# Fitting a nanobody to the strands of KhpA

How can a binder cover a surface that is both greasy and charged? On KhpA, an RNA-binding protein from Desulfobacula phenolica, the site considered here mixes isoleucines and valine with glutamates, largely along β-strands. Hydrocarbon side chains tend to favor burial, whereas a carboxylate that loses its water generally needs new polar partners.

Target sequence, possibly a single domain of the protein: MAPPLIRRNEFGMKTITKKIVQVLVDEPELVCVTEICGKNISILELQVSKSDVGKVIGKQGRTANALRIILSAVSAKAKKRVVLEIID

Starting nanobody (VHH), 120 residues: QVQLQESGGGLVQAGGSLRLSCAASGRTDNISVYAWFRQTPGKEREFVAAILLRSGRQLYADSVKGRLTISRGNAKNTVSLQMNVLKPDDTAVYYCAARVIRRGEASDYWGQGTQVTVSS

This is the structural model for those sequences.
Amino acid sequence: MAPPLIRRNEFGMKTITKKIVQVLVDEPELVCVTEICGKNISILELQVSKSDVGKVIGKQGRTANALRIILSAVSAKAKKRVVLEIID
Amino acid sequence: QVQLQESGGGLVQAGGSLRLSCAASGRTDNISVYAWFRQTPGKEREFVAAILLRSGRQLYADSVKGRLTISRGNAKNTVSLQMNVLKPDDTAVYYCAARVIRRGEASDYWGQGTQVTVSS
Repeated sequence: MAPPLIRRNEFGMKTITKKIVQVLVDEPELVCVTEICGKNISILELQVSKSDVGKVIGKQGRTANALRIILSAVSAKAKKRVVLEIID
Repeated sequence: QVQLQESGGGLVQAGGSLRLSCAASGRTDNISVYAWFRQTPGKEREFVAAILLRSGRQLYADSVKGRLTISRGNAKNTVSLQMNVLKPDDTAVYYCAARVIRRGEASDYWGQGTQVTVSS
């Protein structure tokens, strides 16, 4: 059986992303984060309700950029690059 | 369900180039990521490259940056891995992978792999 794209117990980046986004949106129960892990890279795919996409992106993308900065700082401790993709 | 078929592997001299291709068939409408992984005997499958279909962003493992390029192929539902300046350390079975995302759910699909052998 081929290994999944997600490694077991990769709760850190997914959990942080989910918790922050859940505070930002009107439908926190619809927030879903999935992760594709490499040795030195983490790719996060974020889903929110259609009506909440604007809250995550923010005016001129400022909220999404701030989130990316925070995640980059957290991932640097683990020597990983993080990439956040918002699935609309 | 998605079926993936790799092609383009083979034997090449160090410093040479190969182009791998991956064709996806089946229910391909919600693929969010195409990725390439590689594996040598006795080691874990390692991430090589990904293309994120929403943004078009291309991502690479540090060990292959600048030498390998992932791109959408000319044919529909095809992804390619251009491999330049190949090293013996690049010898591996290369697997194409696709992630499908539906309503908070992710499913992963894998090809059977194609062998790349780089001789010195």

All structures and effects on binding are computed, and none has been tested experimentally. Numbering is sequential along each chain and follows no antibody scheme. Every swap is in the binder, whose three variable loops are CDR1, CDR2 and CDR3. Each variant is built on and compared with the baseline, the best design so far.

## CDR2 and CDR3 against the strands

What happens when S55T adds a methyl group to a serine in CDR2?

Prediction: The variant is far inferior by the score. Binder Ser55 hydrogen-bonds to target Glu85 through both its backbone and its side chain. Threonine keeps the hydroxyl, yet the complex cannot be modeled reliably. Its branch may disturb the local geometry, so keeping a functional group need not preserve its role.

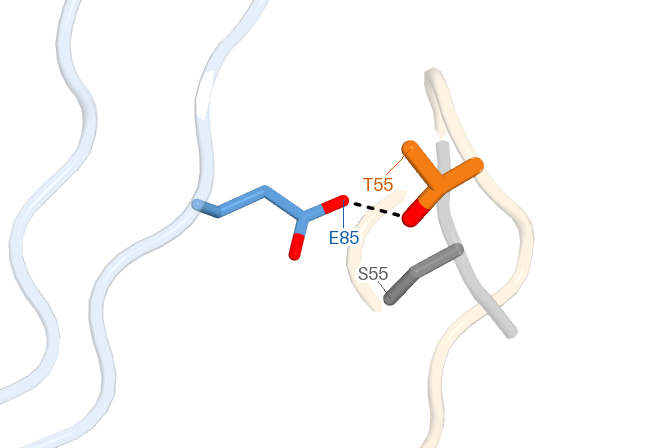
The S55T swap beside target Glu85, with the old side chain gray, the new one orange and target residues blue. Throughout, dashed lines are the polar contacts of just the one model drawn; the text goes by what most predictions agree on, which may be fewer bonds.

How does the design respond when I101A shortens a CDR3 side chain?

Prediction: Affinity is expected to be lower. Binder Ile101 rests against target Glu45 and Gln47, while alanine only grazes Glu45. The binder also loses packing against target Gly38 and Val83. Even polar residues have methylene groups to pack against, and alanine is probably too short to cover them.

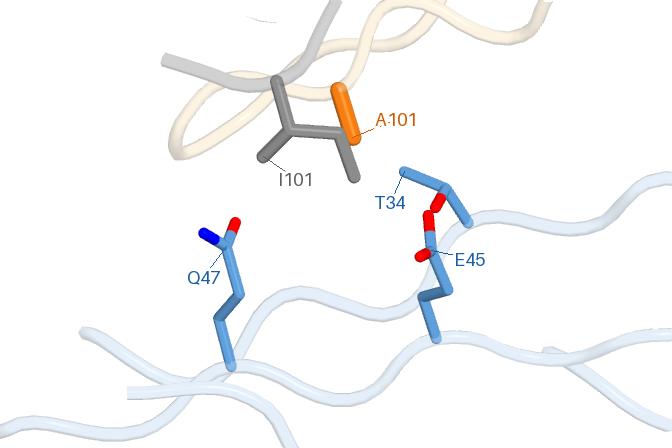
I101A shown with target Thr34, Glu45 and Gln47.

What follows from R99L/R103N, which replaces two CDR3 arginines?

Prediction: The pair is strongly deleterious, and no dependable binding pose emerges. In the baseline, binder Arg99 forms a salt bridge with target Glu45, hydrogen-bonds to the backbone of Glu35 and lies against Ile6 and Ile36. Binder Arg103 merely brushes target Gln47. That makes the loss of Arg99 the likelier cause, although this variant cannot separate the two.

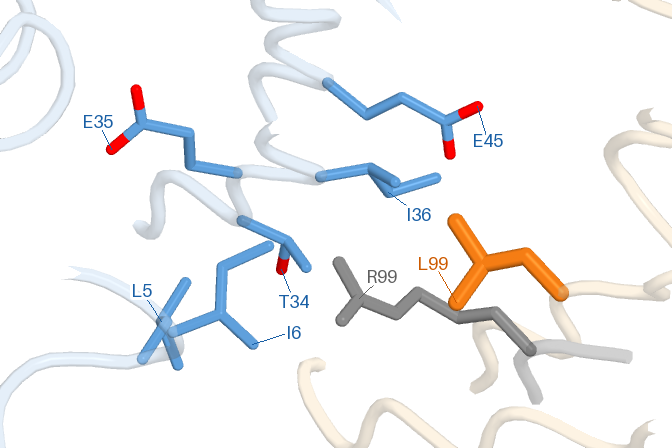
R99L among target Leu5, Ile6, Thr34, Glu35, Ile36 and Glu45.

How do two aromatic rings fare, placed in CDR2 and CDR3 by L52Y/R99Y?

Prediction: Modeled affinity is much lower, and the binder's placement becomes uncertain. Binder Leu52 normally sits against target Ile43 and Glu85, where tyrosine would need more room. At binder position 99, tyrosine offers a hydroxyl but no positive charge for target Glu45. Either swap could be responsible.

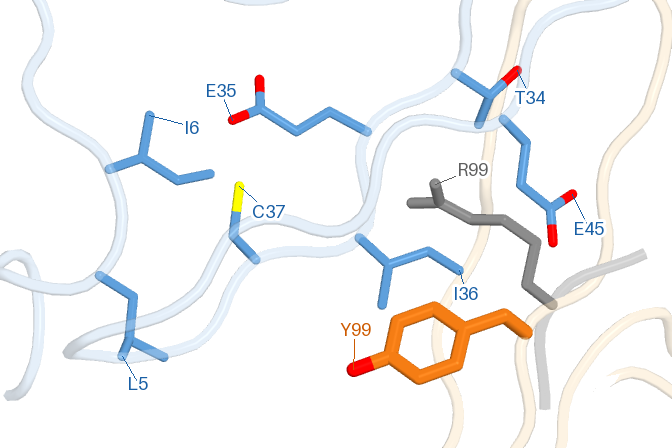
R99Y near target Leu5, Ile6, Glu35, Ile36, Cys37 and Glu45.

And what does R99T do alone, with a small polar side chain in CDR3?

Prediction: This variant is greatly inferior by the score. It too lacks a trustworthy pose, and here the loss traces to one position. Threonine is neutral and short, so it probably cannot replace the arginine's links to target Glu45 and the Glu35 backbone.

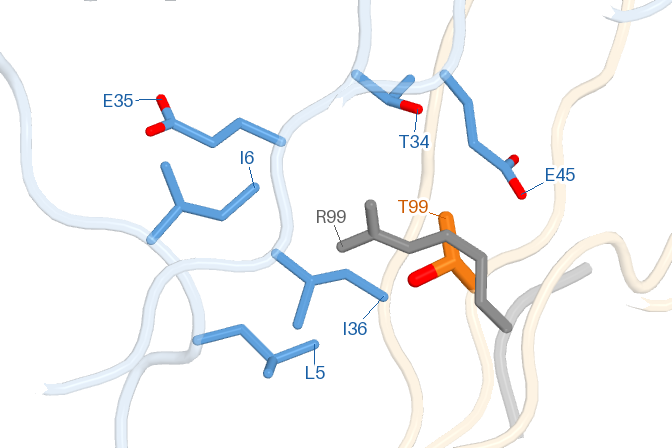
R99T with target Thr34, Glu35, Ile36 and Glu45 nearby.

What if I101L moves the branch of a CDR3 side chain without changing its size?

Prediction: The swap is essentially neutral. Leucine keeps the packing on target Glu45 and Gln47 and also reaches Ile87. Meanwhile, binder Arg57 leaves target Val83 and comes near the like-charged Arg68, which may offset that gain. The baseline keeps isoleucine.

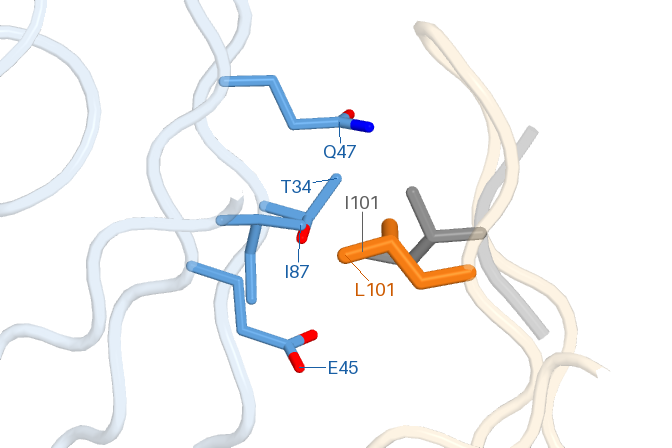
I101L alongside target Thr34, Glu45, Gln47 and Ile87.

Consider L52F/G104P, with an aromatic ring in CDR2 and a proline in CDR3: which way does it go?

Prediction: Affinity is modeled as lower. Binder Phe52 keeps leucine's contacts with target Ile43 and Glu85 and adds Glu45, while Pro104, like the glycine before it, hardly meets the target. Binder Arg57 gains a salt bridge with target Glu85, but packing on target Gly38, Val83 and Gln47 is lost. These mixed changes do not explain the result or single out either swap.

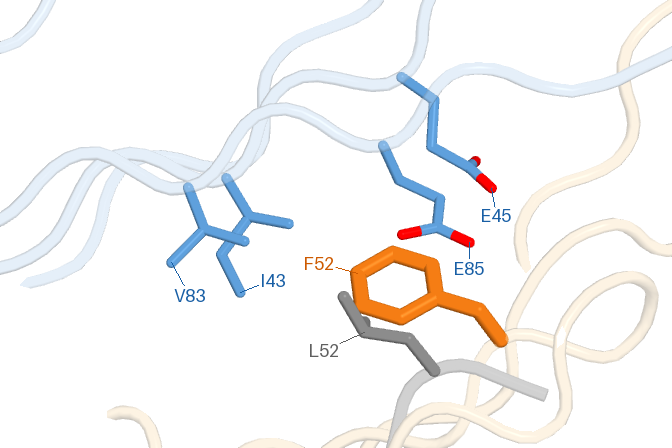
L52F facing target Ile43, Glu45, Val83 and Glu85.

What comes of R57N/I101E, which removes a positive charge from CDR2 and adds a negative one to CDR3?

Prediction: The combination is highly deleterious and leaves the pose unresolved. Binder Arg57 had lain against target Val83, and Ile101 against target Glu45 and Gln47. A glutamate beside Glu45 would plausibly be repelled, but the shorter asparagine may also contribute.

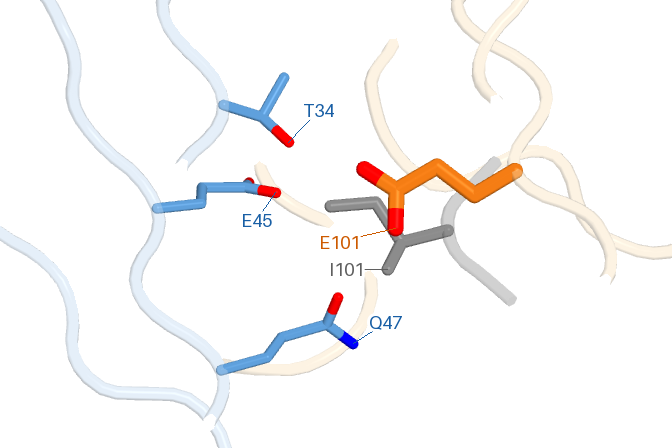
I101E next to target Thr34, Glu45 and Gln47.

## Side chains facing the target's glutamates

What is the effect of S32A, which deletes a hydroxyl from CDR1?

Prediction: Computed affinity is far lower, with no reliable model of the complex. Binder Ser32 hydrogen-bonds to target Glu45, which alanine's methyl cannot do. The likely lesson is that this carboxylate needs hydrogen-bond donors around it as well as an opposing charge.

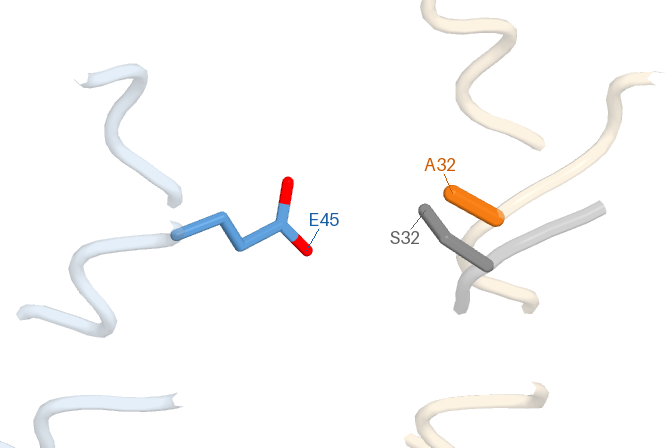
S32A opposite target Glu45.

How does R99M, with its long, flexible CDR3 side chain, compare with the baseline?

Prediction: It is much inferior by the score, and the binder finds no convincing position. Methionine approximates arginine's hydrocarbon stem but can make neither the salt bridge to target Glu45 nor the hydrogen bond to the Glu35 backbone. Length and greasiness appear insufficient without the charged tip.

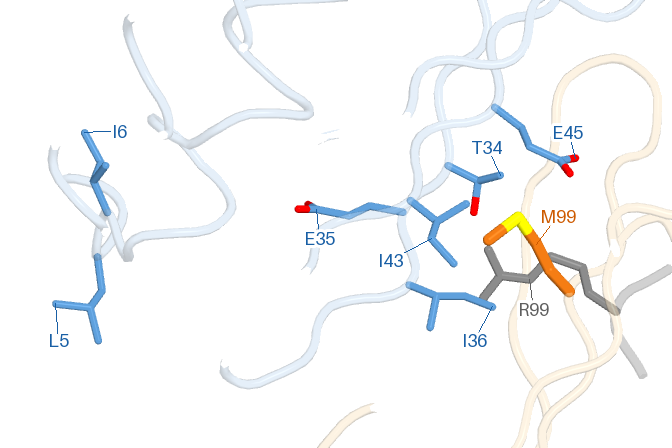
R99M amid target Ile6, Thr34, Glu35, Ile36, Ile43 and Glu45.

What if S32G removes the CDR1 side chain altogether?

Prediction: The swap is severely deleterious, and the modeled pose is unreliable. Glycine may loosen the loop, but it shares with alanine the lack of a hydroxyl for target Glu45. That common loss is the simplest explanation for both results.

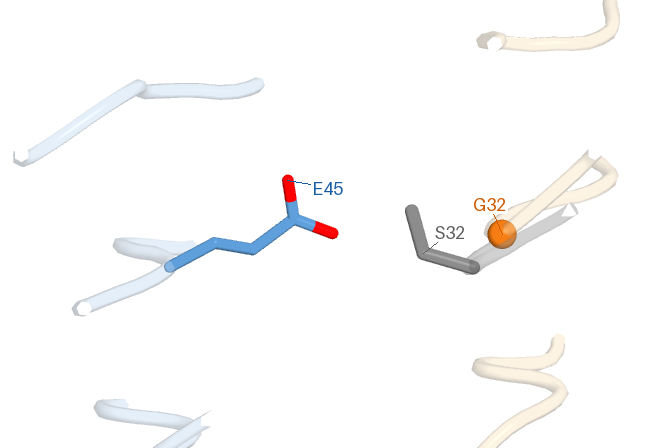
A close view of S32G and target Glu45.

Where does S55L, a larger and nonpolar CDR2 residue, leave the design?

Prediction: Affinity is expected to be lower, though the drop is smaller than with threonine. The pose is again uncertain. Leucine has no hydroxyl for target Glu85, but threonine has one and fares worse, so hydrogen bonding cannot be the whole story. Serine's small size may matter too.

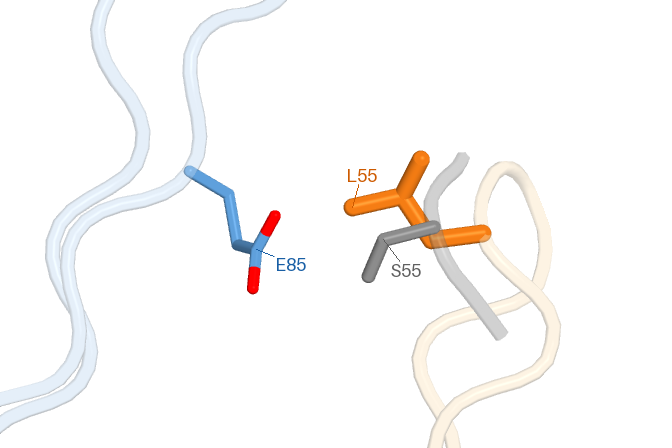
S55L adjacent to target Glu85.

What does a positive charge in CDR3, introduced by I101R, do?

Prediction: The variant is inferior by the score. Binder Arg101 trades isoleucine's packing on target Glu45 and Gln47 for a salt bridge with Glu45, hydrogen bonds to Thr34 and Gln47, and contact with Ile87. These attractive contacts do not account for the outcome. Stripping water from another charge, close to binder Arg99, may cost more than the bonds return.

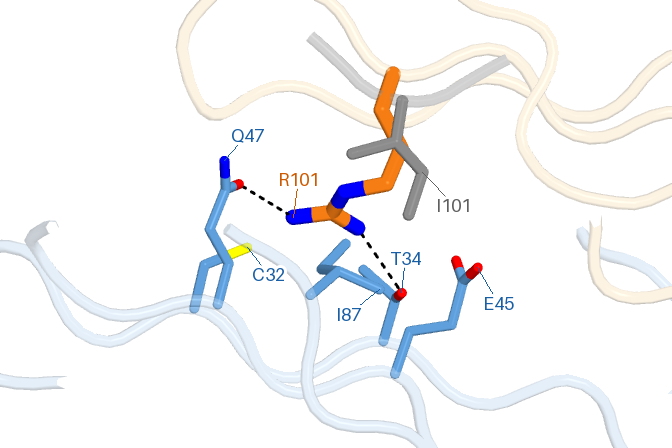
I101R surrounded by target Cys32, Thr34, Glu45, Gln47 and Ile87.

What happens when V33T exchanges a methyl for a hydroxyl in CDR1?

Prediction: Modeled affinity is higher, and this variant becomes the baseline. Binder Thr33 keeps valine's contact with target Ile36 and adds a hydrogen bond to Glu45, probably helping to satisfy the carboxylate with almost no change in shape. Elsewhere, binder Phe47 reaches target Ile36, binder Asp62 meets target Asn40, and binder Arg99 shifts its packing from target Ile36 to Thr34.

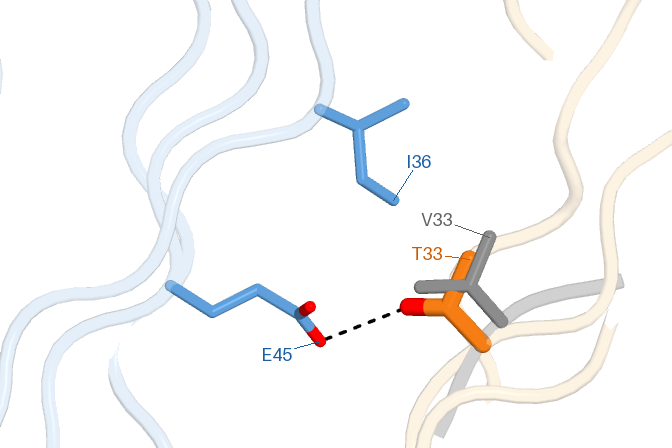
V33T with target Ile36 and Glu45.

With Thr33 now in the binder, how does L52Y/R99V fare in CDR2 and CDR3?

Prediction: The pair is strongly deleterious and yields no credible pose. In this baseline, binder Arg99 bonds to target Thr34, the Glu35 backbone and Glu45, and valine's side chain can do none of that. The result fits the other replacements of Arg99, though tyrosine's own effect at binder position 52 remains unknown.

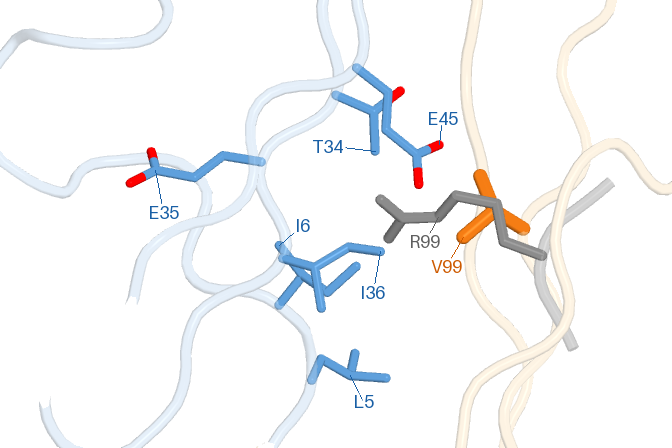
R99V set against target Leu5, Thr34, Glu35, Ile36 and Glu45.

## The strand face from target Thr34 to Ile87

What does I101F do by placing an aromatic ring in CDR3?

Prediction: The variant is superior by the score and joins V33T in the baseline. Binder Phe101 keeps the packing on target Glu45 and Gln47 and extends it to Cys32, Thr34 and Ile87. The binder gives up some packing elsewhere, including Thr33 on target Ile36 and Phe37 on target Leu5. A broad, uncharged ring seems to cover this patch better than an aliphatic chain.

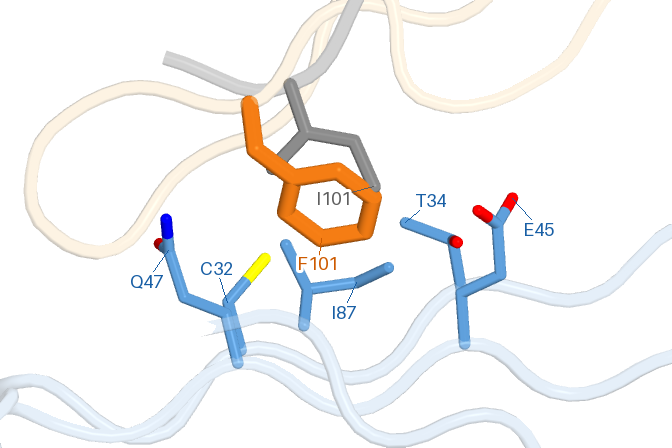
I101F over target Cys32, Thr34, Glu45, Gln47 and Ile87.

What follows when F101Y/A106Q adds two polar groups to CDR3?

Prediction: Computed affinity is much lower. Binder Tyr101 hydrogen-bonds to target Thr34 and Glu45 but no longer packs against Cys32, Thr34 or Gln47, and binder Ser32 loses its bond to Glu45. Binder Gln106 presses on target Thr34, which alanine only skimmed. The new hydroxyl may compete with an existing donor, or the glutamine may crowd the loop; the paired swaps leave this open.

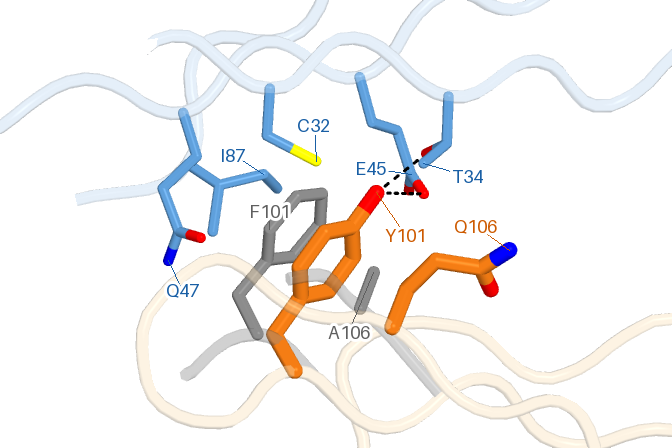
F101Y/A106Q near target Cys32, Thr34, Glu45, Gln47 and Ile87.

How does the interface respond to I31R/A50W, which enlarges side chains in CDR1 and CDR2?

Prediction: The combination is beneficial, and both swaps enter the baseline. Binder Ala50 scarcely reached target Ile43, whereas Trp50 lies against Ile36, Ile43 and Glu85 and hydrogen-bonds to Glu45. Binder Arg31 only brushes target Gln47 and Ile87, where isoleucine had no steady contact.

Around them, binder Leu52 moves from target Ile43 and Glu85 to Ile87, binder Arg57 forms a salt bridge with Glu85, and binder Ser32 loses its bond to Glu45. Tryptophan's greasy ring and NH donor suit this mixed surface and may stand in for the serine, but neither swap is tested alone, so the credit belongs to the pair.

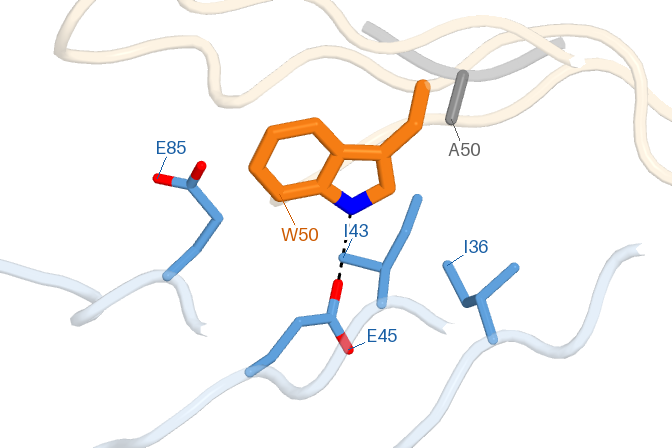
A50W beside target Ile36, Ile43, Glu45 and Glu85.

What does R99T do to CDR3 in these altered surroundings?

Prediction: Affinity is expected to be lower, although less drastically than with the same swap in the starting design. Binder Thr99 makes only glancing contact with target Thr34 and Glu45, forfeiting arginine's salt bridge and hydrogen bonds. Binder Trp50 loses target Ile36, while binder Arg103 gains a salt bridge with target Glu27. The accumulated swaps may cushion the loss, but the baseline keeps Arg99.

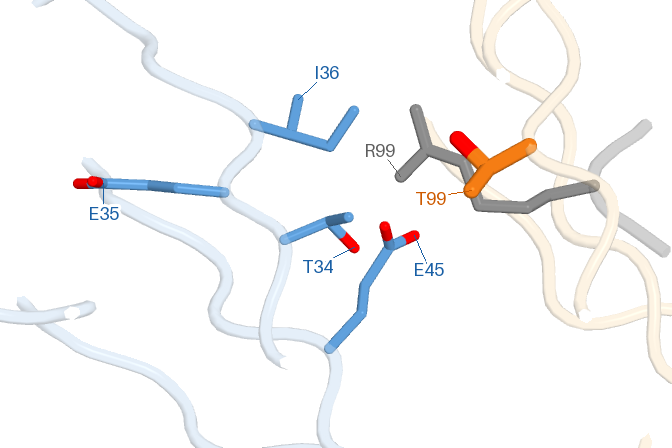
R99T viewed with target Thr34, Glu35, Ile36 and Glu45.

## What the target asks of a binder

The best design carries I31R/V33T/A50W/I101F. It is far superior to the start by the score, and its interface is modeled with confidence.

Final sequence: QVQLQESGGGLVQAGGSLRLSCAASGRTDNRSTYAWFRQTPGKEREFVAWILLRSGRQLYADSVKGRLTISRGNAKNTVSLQMNVLKPDDTAVYYCAARVFRRGEASDYWGQGTQVTVSS

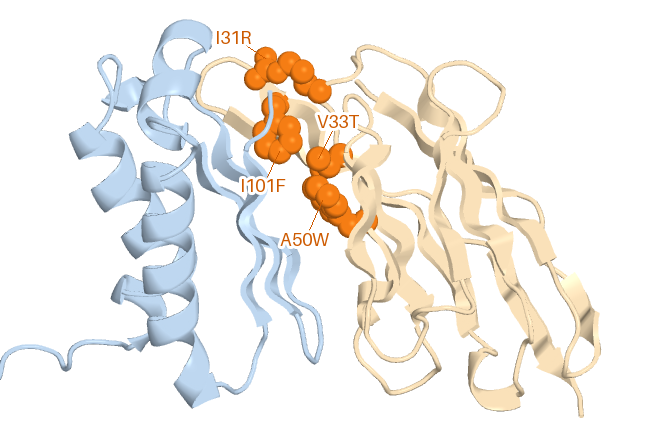
The whole final complex, with the target pale blue, the binder pale orange and side chains that differ from the start as orange spheres.

The predictions favor a binder organized around target Glu45. Binder Arg99 supplies the opposing charge and also bonds to target Thr34 and the Glu35 backbone, while binder Thr33 and Trp50 supply neutral donors. Every variant lacking Arg99 is inferior by the score.

Around that polar center, the models favor broad hydrophobic cover. Binder Phe101 spans target Glu45, Gln47 and Ile87, while binder Trp50, Phe47 and Leu59 together cover target Ile36, Ile41, Ile43 and Val83. Binder Arg57 and Arg54 pair with target Glu85 and Asp88, though no variant isolates their value.

The predictions argue against shrinking or charging binder position 101, and against the F101Y/A106Q and L52F/G104P pairs. They also favor keeping binder Ser32 and Ser55, although those are varied only in the starting design and their hydrogen bonds do not feature in the final interface. Extra polar contacts alone do not ensure higher predicted affinity: this site appears to want well-placed partners for its carboxylates, with close packing around them.